Client: The target is an RNA polymerase sigma-70 factor, sigma-E family, from Asanoa: MDAETRRDFSAFVADRSAGLFRFAMGLTGQPQQAEDLLQSALAKAYRHWGRVRHGNPDAYLRQAMCREQIDWFRRPSWGRELPSERLPERRVGDGTATVDLRLALRDALARLGPKHRAVLVLRYLEDLPDDEIAALLGCRPATVRSLAARGLERLRVLCPELAPQLSEGAR

The starting minibinder is: PTFEELVGDYTVLLNLIIEYSKYDYKNAKTPEAREKVRKVFLRKLEKVRKEFAADSGSAEMAKKMTDAAREIFDEEAAGI

Consultant: Every structure and effect here comes from comparing computed predictions, not from measurement.

Client: Characterise the effect of the binder substitutions p.Tyr10Trp and p.Glu51Arg.

Consultant: Unfavourable: predicted binding suffers greatly, so the start remains the running best. On binder helix 2, Glu51 makes a salt bridge with target Arg123 and a hydrogen bond to target Tyr124. Arginine loses both and puts like charges together, a likely cause. On helix 1, Trp10 gains packing against target Leu152, but its effect can't be separated out.

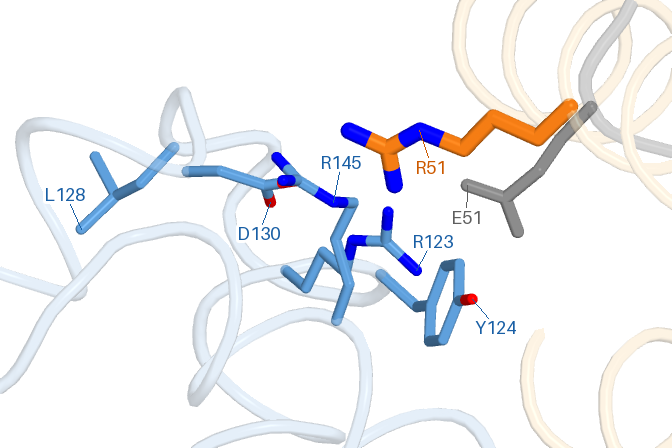
Binder p.Glu51Arg near target Arg123 and Tyr124, with the old side chain gray, the new one orange and target residues blue. Dashes in these pictures mark polar contacts in a single prediction; a bond that most other predictions lack is treated as absent in the text.

Client: Does the design with p.Asp9Asn, p.Tyr20Trp and p.Glu51Asp hold onto the target as well as before?

Consultant: Yes, it is predicted to hold even better, and becomes the running best. On binder helix 1, Trp20 leaves target Leu109 but reaches Arg22 and Gly26 and hydrogen-bonds to the Leu125 backbone. The shorter Asp51 keeps the bridge to target Arg123 and adds Arg145, suiting this basic patch. Binder Asn9 trades a salt bridge with target Arg156 for a hydrogen bond. Any of the three may contribute.

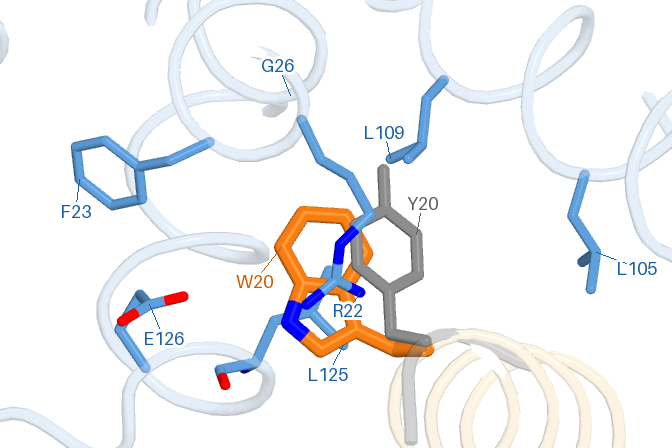
Binder p.Tyr20Trp with target Arg22, Gly26 and Leu125.

Client: Comment on whether p.Leu16Tyr with p.Tyr23Leu favours or disfavours binding.

Consultant: The pair disfavours predicted binding and isn't kept. Binder position 16 still meets target Leu105, Leu109 and Leu125, and position 23 still meets target Arg22, so the contacts don't explain it. Perhaps a bulky, polar-tipped tyrosine suits those leucines poorly, or the arginine prefers an aromatic neighbour.

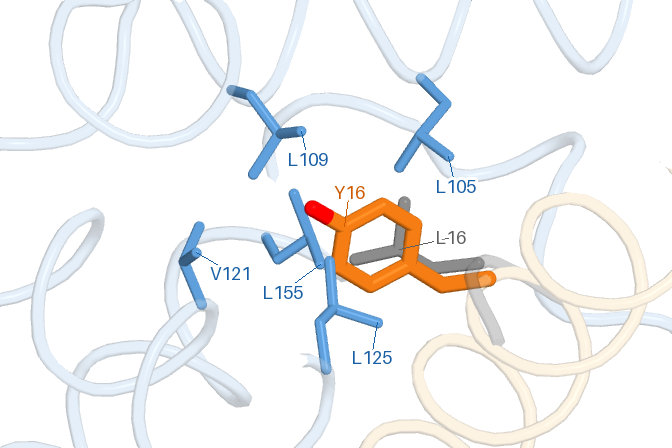
Binder p.Leu16Tyr among target Leu105, Leu109 and Leu125.

Client: Is binding gained or reduced with p.Val12Ile and p.Tyr23Phe?

Consultant: Gained, in the prediction, and both carry forward. Binder Ile12 touches the same target residues as valine, Leu155, Arg156, Leu162 and Ala163, and its extra carbon may fill that largely hydrophobic site better. Binder Phe23 keeps target Arg22 and adds Ala18. Nearby, binder Trp20 gains contact with target Val121 and a hydrogen bond to Glu126. Neither substitution can take sole credit.

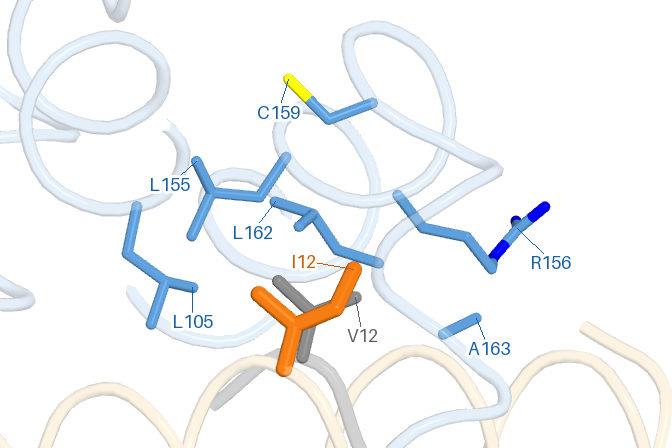
Binder p.Val12Ile with target Leu155, Arg156, Leu162 and Ala163.

Client: If I drop the design with p.Thr11Asn and p.Ile72Thr from the panel, do I miss a better binder?

Consultant: No, it is predicted to bind about the same, and the running best stands. Binder Thr11 rests against target Ala163 and Leu166, while Ile72, on binder helix 3, only grazes that leucine. Neither replacement keeps a steady contact, which suggests these contacts contribute little here.

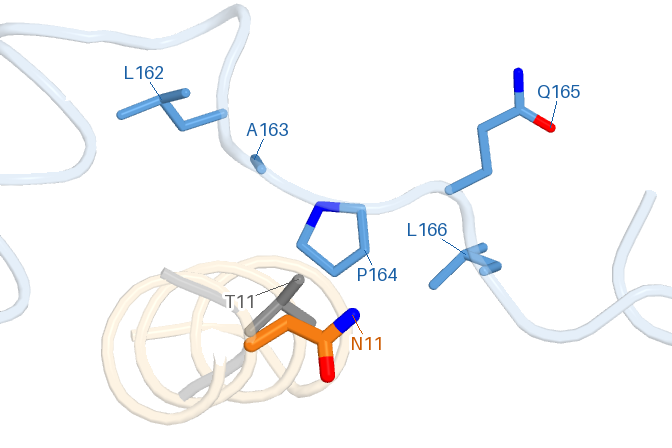
Binder p.Thr11Asn near target Ala163 and Leu166.

Client: Would p.Trp20Val with p.Phe23Ile be a step backward?

Consultant: Yes, modelled binding worsens, so neither stays. Binder Trp20 spans target Arg22, Phe23, Gly26, Val121, Leu125 and Glu126, whereas valine reaches only Leu125 and loses the hydrogen bonds. Binder Ile23 loses target Ala18 and merely brushes Arg22. The smaller side chains probably can't cover the surface that the rings do.

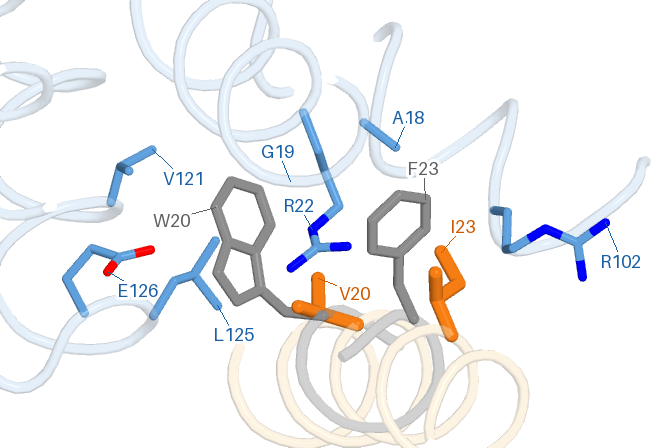
Binder p.Trp20Val and p.Phe23Ile with target Ala18, Arg22 and Leu125.

Client: How would you characterise p.Glu5Thr, p.Trp20Asp and p.Val48Met together?

Consultant: Very unfavourable: predicted binding falls steeply, and the running best is unchanged. Binder Asp20 gains a salt bridge with target Arg22, but gives up tryptophan's hydrogen bonds and much of its packing, plausibly a poor trade. The others may contribute: binder Thr5 hardly reaches target Arg156, where glutamate rests, though Met48 keeps the contact with target Tyr124.

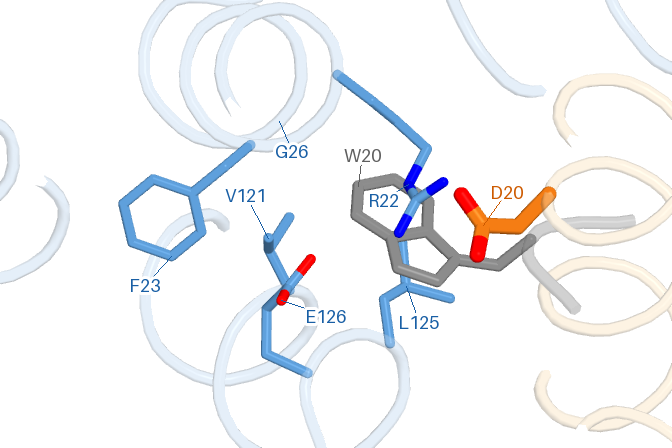
Binder p.Trp20Asp with target Arg22, Leu125 and Glu126.

Client: With p.Val7Glu and p.Leu16Ala, does the binder hold on as well as before?

Consultant: Yes, and better still by prediction, making this the running best. Binder position 7 has no stable target contact either way, and Ala16 touches target Leu105 as leucine does, so the direct contacts offer no explanation. Elsewhere, binder Asn15 regains a hydrogen bond to the target's Leu162 backbone and Glu19 returns to target Leu101, while some packing on target Arg156 goes. Alanine may let helix 1 settle differently, but its effect isn't isolated.

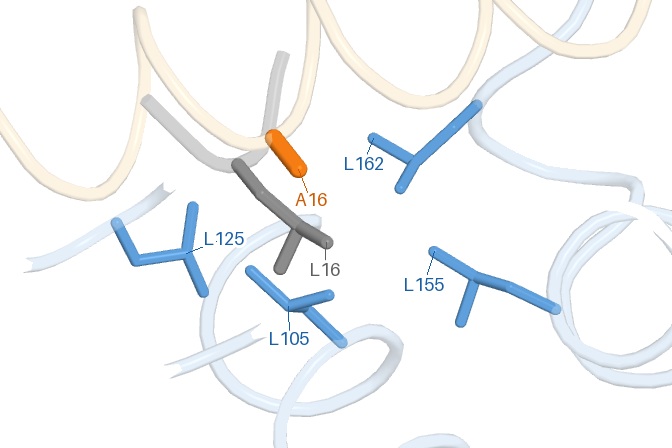
Binder p.Leu16Ala near target Leu105 and Leu162.

Client: Do p.Thr11Met, p.Leu13Trp and p.Ile17Gln favour or disfavour binding?

Consultant: They strongly disfavour predicted binding and are discarded. In the running best, binder Thr11 meets target Leu166, Leu13 lies against target Tyr124 and Leu152, and Ile17 skims target Tyr124 and Leu125. The new design can't be placed on the target with confidence, so its contacts are unknown. Crowding by tryptophan at 13 is only a guess.

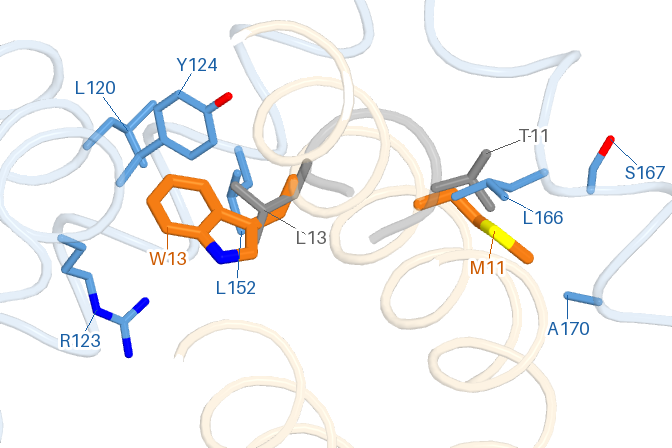
Binder p.Leu13Trp and p.Thr11Met with target Tyr124, Leu152 and Leu166.

Client: Is binding gained or reduced with p.Ile12Gly and p.Ile18Leu?

Consultant: Greatly reduced, as computed, so both isoleucines stay. With no side chain, binder Gly12 loses target Leu155, Arg156 and Ala163 and scarcely reaches Leu162. Glycine also tends to destabilise helices. Binder position 18 just grazes target Leu166 either way, making position 12 the likelier cause.

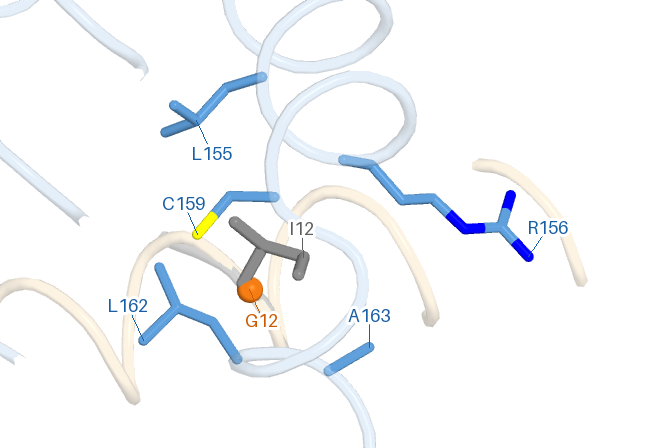
Binder p.Ile12Gly with target Leu155, Arg156 and Leu162.

Client: Suppose I leave out p.Trp20Val with p.Glu75Tyr. Would I miss a better binder?

Consultant: No, leave it out; predicted binding declines. Binder Val20 keeps only target Arg22, losing Val121, Leu125, Glu126 and the hydrogen bonds. On binder helix 3, position 75 loses just a faint touch on target Ala170. Both designs with Val20 decline, which points to the missing tryptophan.

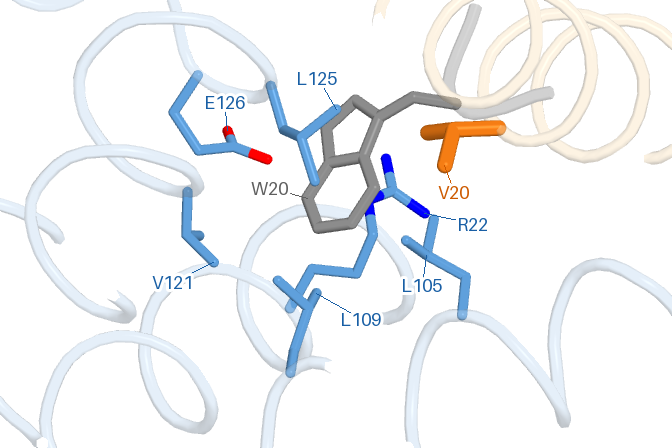
Binder p.Trp20Val with target Arg22, Val121, Leu125 and Glu126.

Client: Would p.Glu5Lys, p.Ile12Leu and p.Ala69Glu be a step backward?

Consultant: Yes, a large one in predicted binding, and none is kept. Leucine matches isoleucine in size but branches differently, and binder Leu12 loses target Leu155 and Ala163. Binder Lys5 bridges to target Glu153, but loses a backbone hydrogen bond to target Arg156 and brings positive charge beside it. Binder Glu69 loses alanine's slight touch on target Leu166. Shape and charge could both matter.

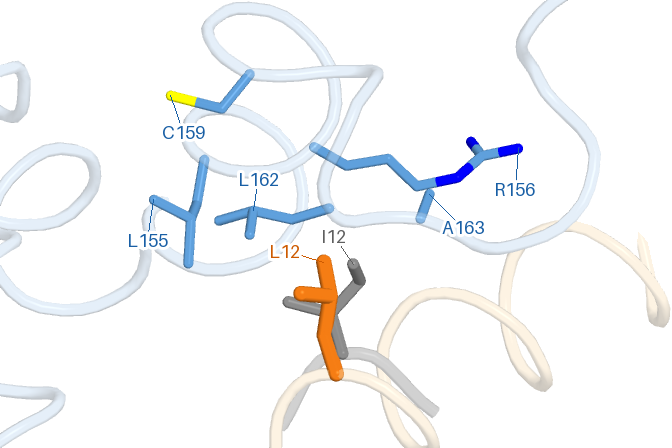
Binder p.Ile12Leu with target Leu155, Leu162 and Ala163.

Client: Characterise the effect of p.Val48Tyr, p.Ala54Ile and p.Glu75Thr.

Consultant: Unfavourable: modelled binding suffers badly, and the running best holds. Binder Val48 sits against target Tyr124, whereas none of the three new residues touches the target steadily. Binder Asn15 and Ile72 also lose packing on target Leu162 and Leu166, respectively. Tyrosine may be too large at 48, though the contacts don't fully explain so big a drop.

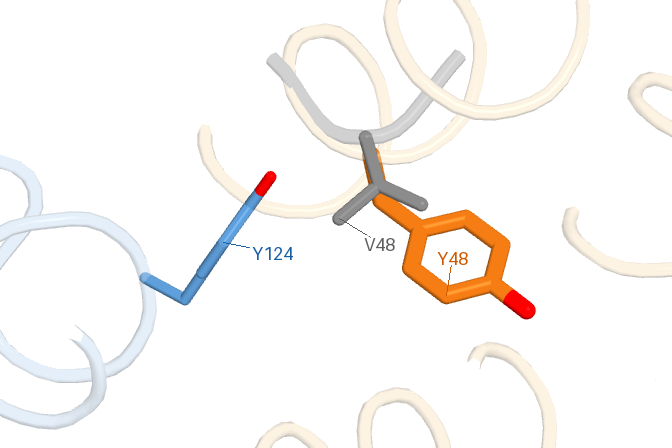
Binder p.Val48Tyr with target Tyr124.

Client: Does the design with p.Ile12Ser and p.Val48Ile hold on as well as the running best?

Consultant: No, it is expected to hold less well and isn't carried forward. Small, polar Ser12 keeps target Arg156 and Leu162 but loses Leu155 and Ala163, and binder Trp20 loses its hydrogen bond to target Leu125. Binder Ile48 still meets target Tyr124, so an underfilled site at 12 seems the better explanation.

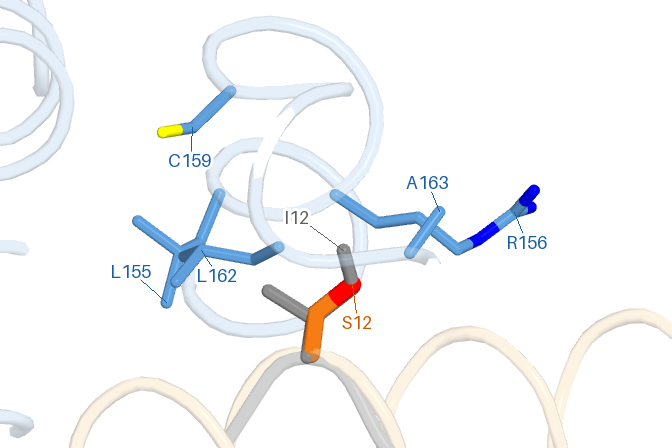
Binder p.Ile12Ser with target Leu155, Arg156 and Leu162.

Client: Comment on whether p.Trp20Phe, p.Val48Gln and p.Asp51Ala favour or disfavour binding.

Consultant: They heavily disfavour it in the prediction, so none stays. Binder Ala51 loses the salt bridges to target Arg123 and Arg145 and the hydrogen bond to Tyr124. Binder Phe20 lies against target Leu105 and Leu125, but lacks tryptophan's ring NH and makes none of its hydrogen bonds. Binder Gln48 still touches target Tyr124. The lost polar contacts on both helices are plausible causes.

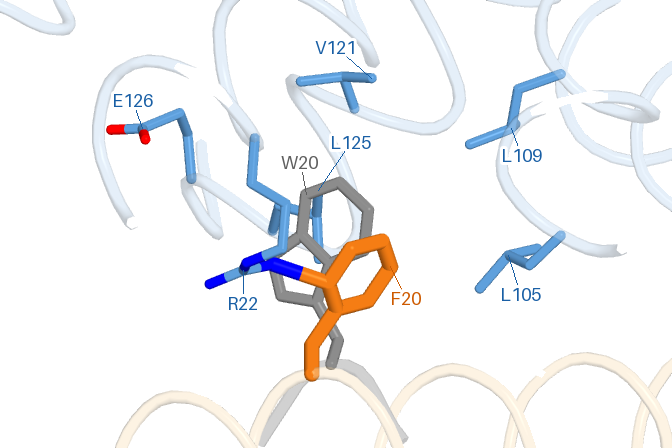
Binder p.Trp20Phe with target Leu105, Leu125 and Glu126.

Client: Is binding gained or reduced with p.Ile12Gln and p.Trp20Asn?

Consultant: Sharply reduced, by prediction, and neither is kept. Binder Gln12 retains target Leu155 and Leu162 and hydrogen-bonds to the Cys159 backbone, but loses Arg156 and Ala163. Binder Asn20 has only a glancing contact with target Leu125. The new hydrogen bond apparently can't repay so much lost packing.

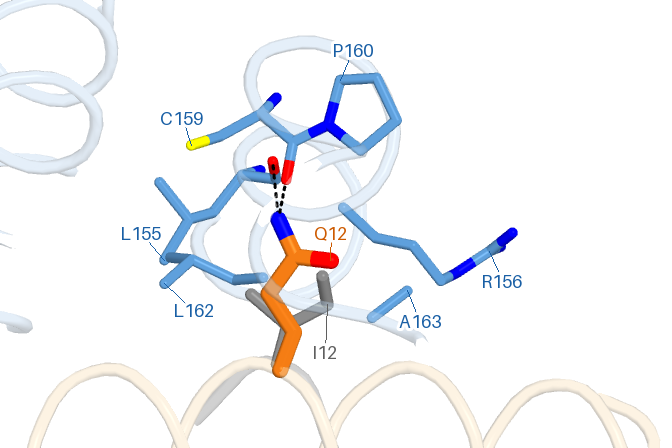
Binder p.Ile12Gln with target Leu155, Cys159 and Leu162.

Client: Which design is best overall?

Consultant: The one carrying p.Val7Glu, p.Asp9Asn, p.Val12Ile, p.Leu16Ala, p.Tyr20Trp, p.Tyr23Phe and p.Glu51Asp. It is predicted to bind far better than the start, with a confidently modelled interface. Its sequence is: PTFEELEGNYTILLNAIIEWSKFDYKNAKTPEAREKVRKVFLRKLEKVRKDFAADSGSAEMAKKMTDAAREIFDEEAAGI

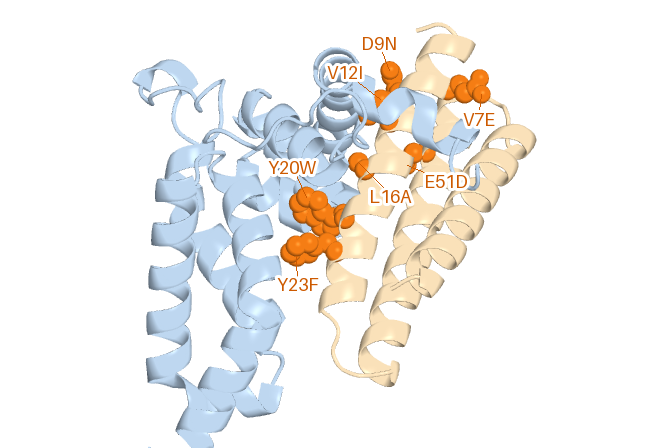
The whole final complex, with the target pale blue, the binder pale orange and side chains that differ from the start as orange spheres.

Client: What does this target want from a binder?

Consultant: The predictions favour well-fitted hydrophobic side chains on helix 1 and complementary charges on helix 2, though with substitutions always grouped, each preference is an inference. On helix 1, they favour isoleucine at 12, against target Leu155 and Leu162, and tryptophan at 20, combining broad packing with hydrogen bonds around target Arg22, Leu125 and Glu126. Phenylalanine suits 23, and alanine is enough at 16. On helix 2, they favour aspartate at 51, facing target Arg123 and Arg145, and a compact valine at 48, against target Tyr124.

The predictions disfavour designs that shrink, rebranch or add polarity to binder position 12, replace Trp20, or remove or reverse the charge at 51. Bulky aromatics at 13, 16 or 48 also appear only in designs predicted to bind less well.